Changing a minibinder against a YcgN family protein

The target was a bacterial YcgN family cysteine cluster protein.

Target sequence: MDKYFWEIKSLHEMTETEWESLCDGCSMCCLEKIEYEDTGEVLYTCVACMHLDITDCSCKEYKNRFISTNCKKITAENILDMKWLPDTCAYKTIAEGRSLEWWHPLISGDKNTIHDAGISISNIAISGKYIHPDDLESYVIQVN

Starting binder sequence: MSVEEFAEYIARRIRRYRDELGMSPEEIVAAVEEEILAYLEEEAGEDRSKFLNDLFQLFLKLARRVGPDRELSKRLAALKRAILEEFLAR

The predicted pose of the binder on its target:
């Protein structure tokens, strides 16, 4: 009876407002990734995209969108195909039938709890401004 | 000891310090810091990738286990950040 909308609705039944409210603001999808063409394996690094402002998690350069898959919109139709998303991603969590974490704004009532928990990019990332792509393997982290 | 087992061990100590001994978040983090560092160094040895993976997994598991204690969580997140920054400076 007193269940949250994401516990009773399928992904396709959610309104656009409900779907957008699932975003927890972690911004980990903006971390630089290493993708191996022969296996399709994707490894995350703790290096933020050079266009991302780590302090406010915003992209500084719209017009030349980064060619990586980071700019792809997460939808109910494609979420199950985005297996490279971190295990902490709220959309992945809901799509896999797991409960939202205590730090999620819909649970805590506060948009800042994800930062306090150390889950958001602001607690994880270093600037990629001066890091050569050939050196990225030294910064790999496990997120899933 | 696996990172899962270590996280449970540290989380139990953290809860005891907070709930039974009334320690502040600062005191709690100071009380576990050396053991966390020793664990990460001992398990990884010279394997930088394992150090980073264990660091991130440990603090994720701690965030889950200590629950919605914002001040404590902030201090744990700060410790994680400090460990990461020192490690990357090596």
């Amino acid at each position: 009876m007193d269940k949250y909308f994401w516990e009773i609705k399928s992904l396709h039944e959610m309104t656009e407002t409900e779907w957008e409210s699932l975003c927890d603001g972690c911004s980990m999808c903006c971390l630089e990734k290493i993708e191996y063409e022969d296996t399709g394996e994707v490894l995350y690094t703790c290096v933020a995209c050079m266009h991302l402002d780590i302090t406010d998690c915003s992209c500084k350069e719209y017009k030349n969108r980064f060619i990586s898959t980071n700019c792809k919109k997460i939808t109910a139709e494609n979420i199950l195909d985005m297996k490279w998303l971190p295990d902490t991603c709220a959309y992945k969590t809901i799509a896999e039938g797991r409960s939202l974490e205590w730090w999620h704004p819909l649970i805590s009532g506060d948009k800042n709890t994800i930062h306090d928990a150390g889950i958001s990019i602001s607690n994880i990332a270093i600037s990629g401004k001066y890091i050569h792509p050939d050196d990225l393997e030294s910064y790999v982290i496990q997120v899933n | 000891m696996s990172v899962e087992e270590f996280a449970e061990y540290i989380a139990r100590r953290i809860r005891r310090y907070r709930d039974e001994l009334g320690m502040s978040p600062e005191e709690i983090v100071a009380a576990v810091e050396e053991e966390i560092l020793a664990y990460l160094e001992e398990e990884a040895g010279e394997d930088r990738s394992k150090f980073l993976n264990d660091l991130f997994q440990l603090f994720l598991k701690l965030a889950r286990r200590v629950g919605p204690d914002r001040e404590l969580s902030k201090r744990l997140a700060a410790l994680k950040r400090a460990i990461l920054e020192e490690f990357l400076a090596r």

All structures and binding effects described here were computed, and none was checked by experiment.

The first mutant was R64K+A77L. In helix 3, R64 formed a salt bridge with target E101 and lay against W103, while A77 in helix 4 grazed target D116, A117, G118 and N123. The calculation strongly disfavored the pair, so the starting design remained the parent. No reliable bound arrangement emerged, leaving the cause unclear.

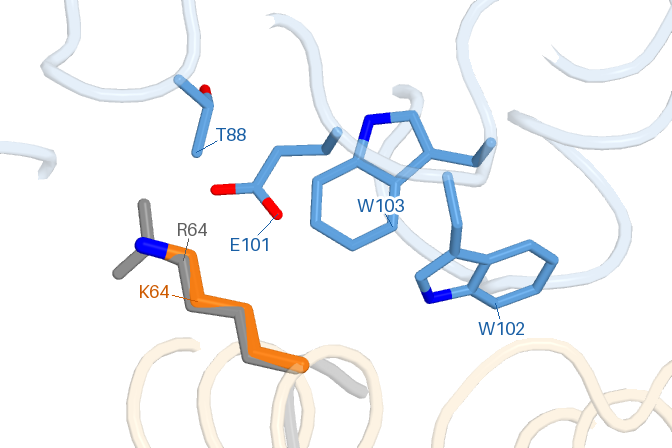
R64K near target E101 and W103, with the old side chain gray, the new one orange and target residues blue. The close-ups each come from a single predicted structure, whose polar contacts are dashed; the description keeps to bonds found in a majority of the models.

P68V+S73N altered a loop residue and a helix 4 residue, both resting on target W102. It was predicted to bind more weakly and was dropped. Both replacements still touched W102, so the cause may lie in the backbone preferences of valine or asparagine.

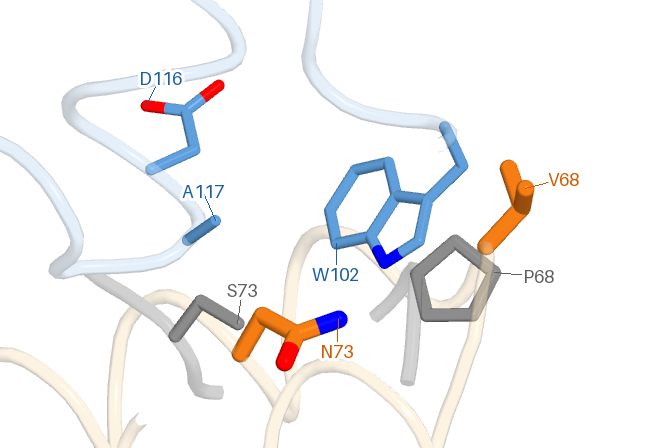
P68V and S73N with target W102, D116 and A117.

L84D replaced a helix 4 leucine that lay against target I124. Predicted binding was essentially unchanged, and the parent stayed. Aspartate hardly reached I124, while binder F56 shifted from target I124 and I141 to M28 and V143, perhaps compensating.

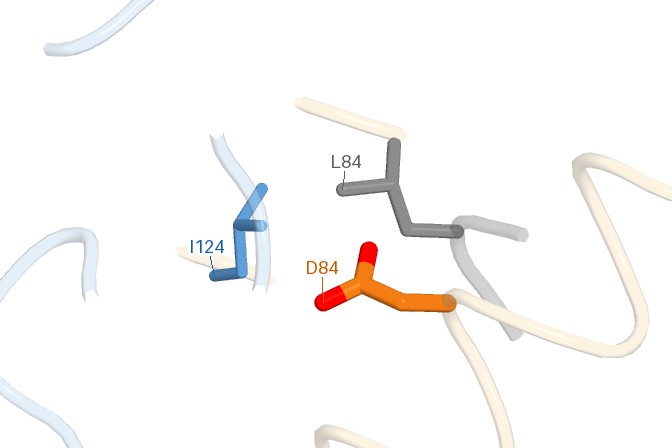
L84D beside target I124.

P68G removed the loop proline's ring from against target W102. The calculation showed no preference, and the change was not kept. Glycine only brushed W102, but binder A77 and K80 gained hydrogen bonds to target N123, possibly offsetting the loss.

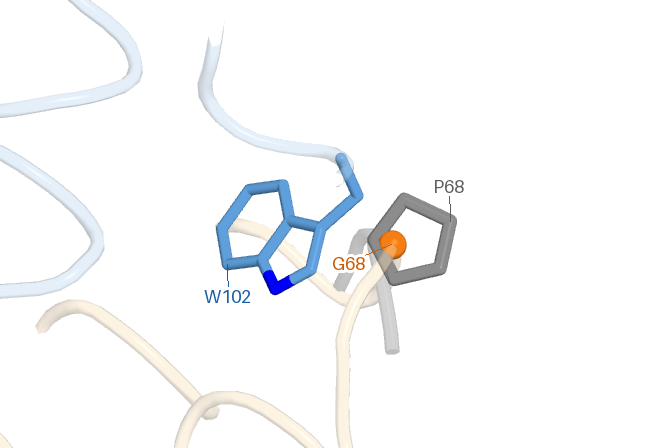
P68G beside target W102.

F56W+L84F enlarged two hydrophobic residues: F56 in helix 3 touched target I124 and I141, and L84 touched I124. This mutant was predicted to bind more tightly and became the parent. W56 reached target M28, I119, I124 and V143, while F84 covered C46, I124, A125 and I126. The larger rings probably buried more nonpolar surface, though neither can be credited alone.

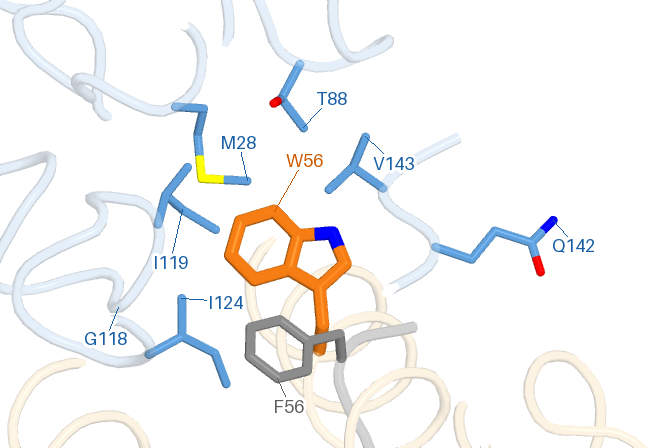
F56W among target M28, I119, I124 and V143.

L52E put a charge in helix 3 where leucine met target I141. It made no appreciable difference to predicted binding and was set aside. Glutamate hydrogen-bonded to the backbone of target Q142, perhaps balancing the loss of hydrophobic contacts, including those of binder F84 with target A125 and I126.

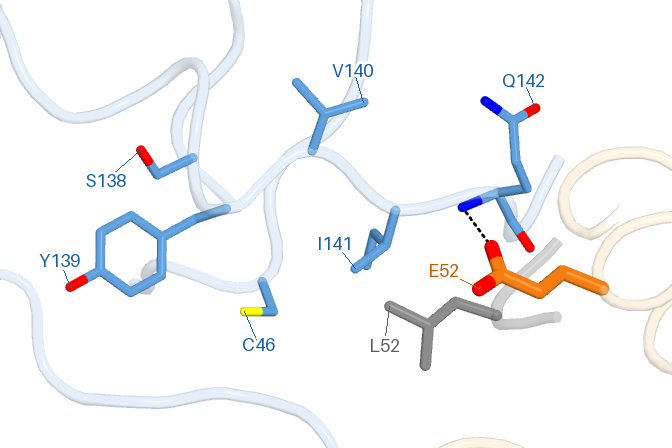
L52E near target I141 and Q142.

K74Y changed a helix 4 lysine that touched target D116 and shared a backbone-to-backbone hydrogen bond with it. The calculation rated it level with the parent, which was retained. Tyrosine preserved both interactions, suggesting that the positive charge mattered little.

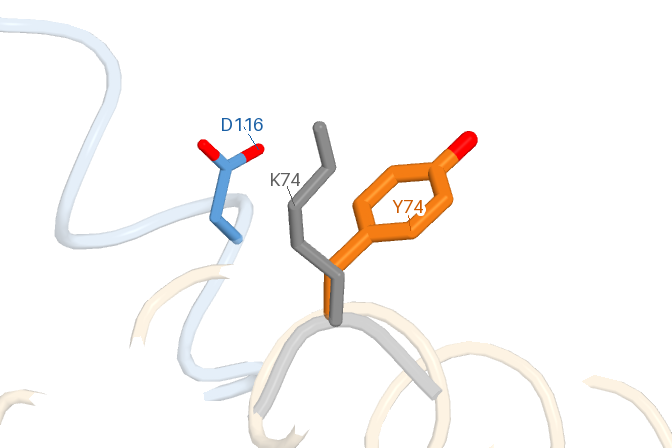
K74Y beside target D116.

A63V enlarged a helix 3 alanine that touched target W103 and hydrogen-bonded through its backbone to W102. Predicted binding held steady, and alanine stayed. Valine contacted target W102, W103 and A117, but the hydrogen bond disappeared and binder L60 lost W103, apparently an even trade.

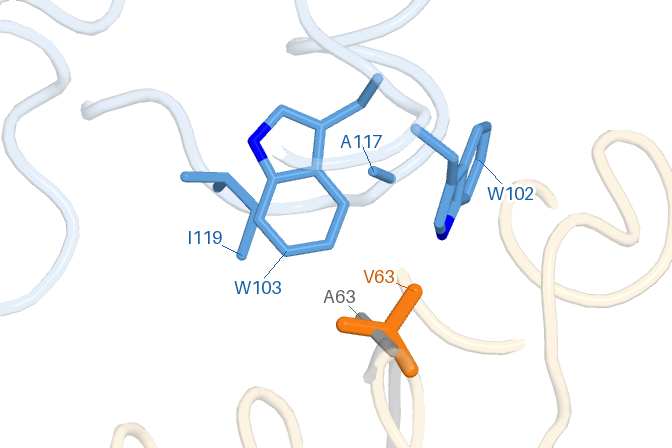
A63V with target W102, W103 and A117.

N53T replaced a helix 3 asparagine that touched target I141 and Q142 and hydrogen-bonded to the Q142 backbone. The calculation favored it, and it was carried forward. Threonine kept the Q142 interactions but not the I141 contact. The contacts do not explain the gain, although a less flexible side chain may form the same bond more cheaply.

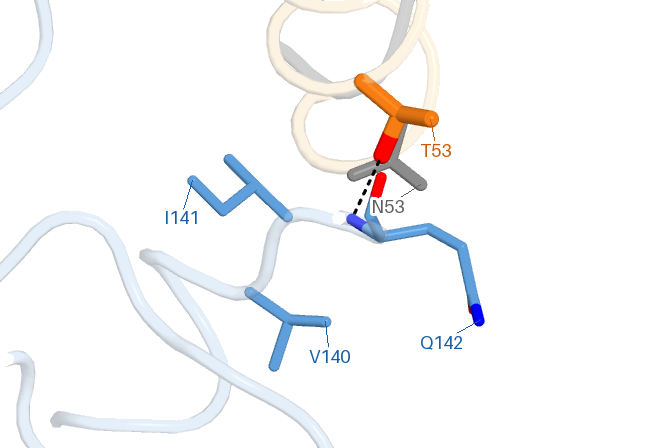
N53T near target I141 and Q142.

F84D+L88I changed two helix 4 residues, F84 lying across target C46, I124, A125 and I126, and L88 against I126. Predicted binding was far weaker, and the pair was discarded. I88 still met target I126, but D84 retained only I124, and binder R81 lost its hydrogen bonds to the target backbone. Aspartate had been tolerated in place of leucine, so the damage may reflect the loss of the ring's broader coverage, or the accompanying L88I.

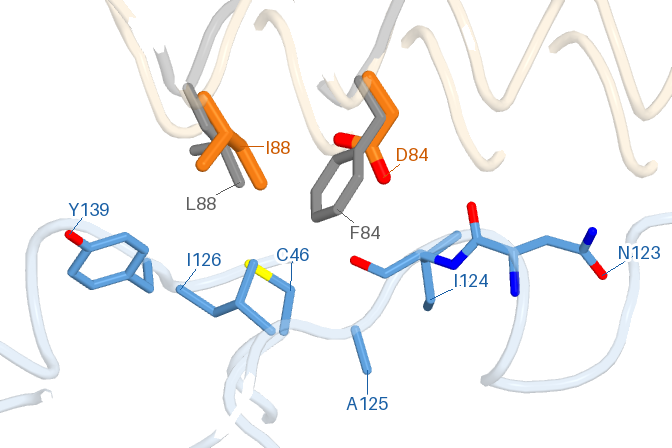
F84D and L88I with target C46, I124, A125 and I126.

S49P replaced a helix 3 serine that touched target V140 and hydrogen-bonded to its backbone. The mutant was predicted to bind more tightly and took over as parent. Proline rested on target S138, and neighboring binder R48 gained a hydrogen bond to S138 and contact with Y139. Proline is often tolerated near the start of a helix, and its rigidity may have helped position this segment.

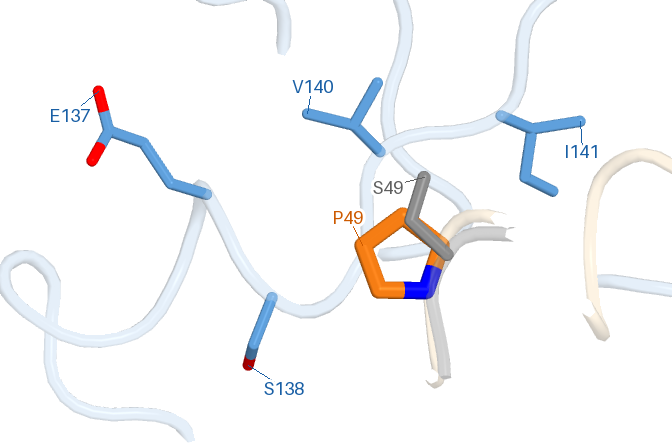
S49P near target S138 and V140.

P68I+R81T changed the loop proline on target W102 and a helix 4 arginine that touched target N123 and hydrogen-bonded to the S122 backbone. It was strongly disfavored by the calculation and was not kept. The W102 and N123 contacts survived, but the S122 bond vanished, as did binder R48's contacts with target S138 and Y139. Both new side chains branch at the beta carbon, which might have strained the loop or the helix.

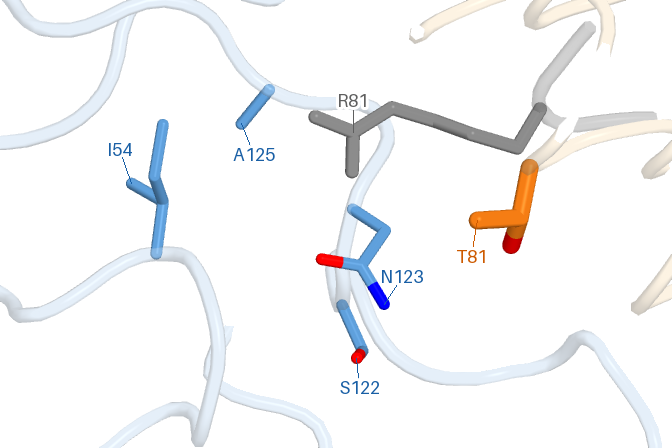
R81T near target S122 and N123.

K80S shortened a helix 4 lysine that hydrogen-bonded to the backbone of target G118 and touched N123 and I124. Predicted binding was about the same, so the parent stood. Serine scarcely reached N123, but new hydrogen bonds from binder R81 to target N123 and from binder R48 to target Y139 may have compensated.

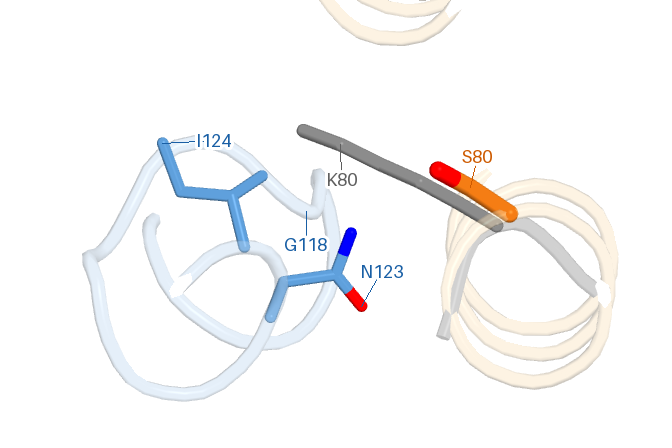
K80S with target G118, N123 and I124.

W56Y+R81A shrank the tryptophan contacting target M28, I119, I124, I141 and V143, and the arginine contacting target S122 and N123. The calculation neither favored nor disfavored it, and it was not adopted. Y56 kept only M28 and V143, A81 grazed N123, and binder R48 lost target S138 and Y139. The contacts do not explain this tolerance, but it suggests that losing the R81 and R48 interactions was not enough to account for the P68I+R81T result.

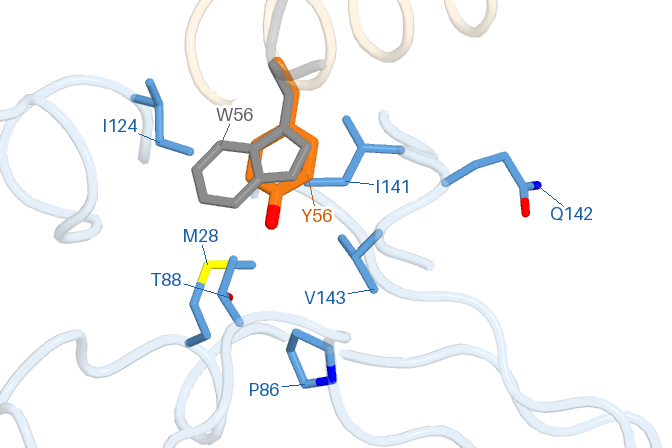
W56Y with target M28, I124, I141 and V143.

L52G+R70Y changed L52, which lay on target Y139 and I141, and R70 in helix 4, which formed salt bridges with target D110 and D116. Weaker binding was predicted, and the parent was kept. G52 only skimmed I141, and Y70 touched target W102 and T113 without any salt bridge. Lost charge pairing, lost packing or glycine's poor helix propensity could each have contributed.

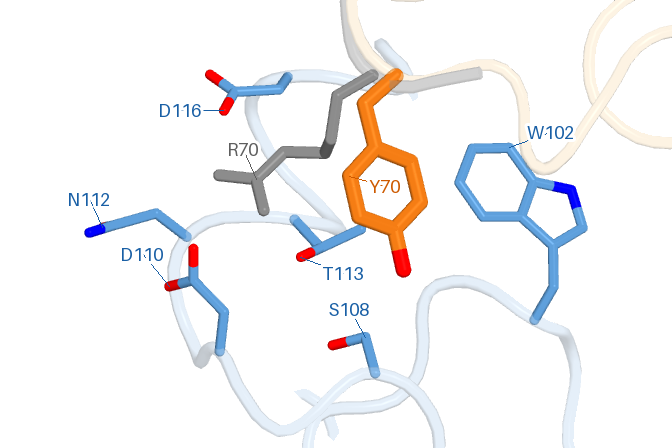
R70Y near target W102, D110, T113 and D116.

R64Q+F84I altered the arginine paired with target E101 and the ring spanning target C46, I124, A125 and I126. The calculation disfavored the mutant, and it was dropped. Q64 still touched target W103 but offered E101 a hydrogen bond in place of a salt bridge, while I84 reached only target I124. Either loss could have been responsible.

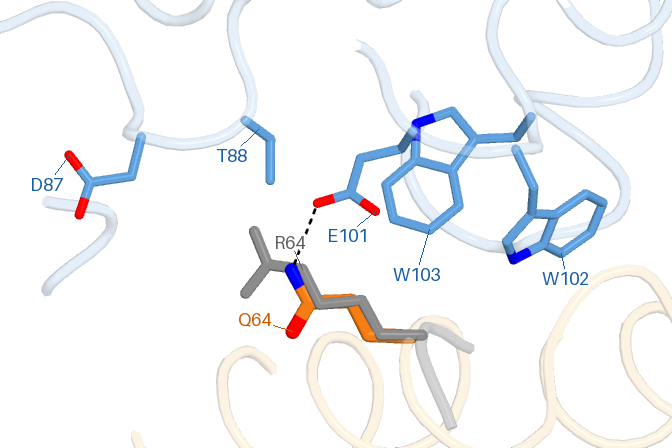
R64Q near target E101 and W103.

The best design overall carried S49P+N53T+F56W+L84F. It was predicted to bind far more tightly than the starting design, with a confidently modeled interface.

Final binder sequence: MSVEEFAEYIARRIRRYRDELGMSPEEIVAAVEEEILAYLEEEAGEDRPKFLTDLWQLFLKLARRVGPDRELSKRLAALKRAIFEEFLAR

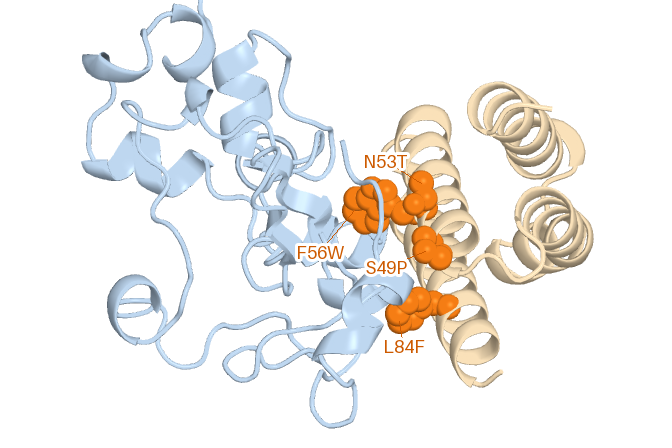
The final complex, with the target pale blue, the binder pale orange and side chains that differ from the start as orange spheres.

For this target, the predictions favor aromatic side chains at binder positions 56 and 84, on the hydrophobic surface around target I124, with tryptophan or possibly tyrosine at 56 and phenylalanine at 84. They also favor threonine at 53, bonded to the backbone of target Q142, and proline at 49, against target S138. Binder R64 and R70, which paired with the target's acidic E101, D110 and D116, appear worth keeping, although they were only changed alongside other residues.

Binder positions 52, 63, 74 and 80 each accepted a substitution without predicted benefit. The calculations argue for caution with a smaller residue in place of F84, glycine at 52, and valine or isoleucine at 68, though all of these warnings rest on double mutants.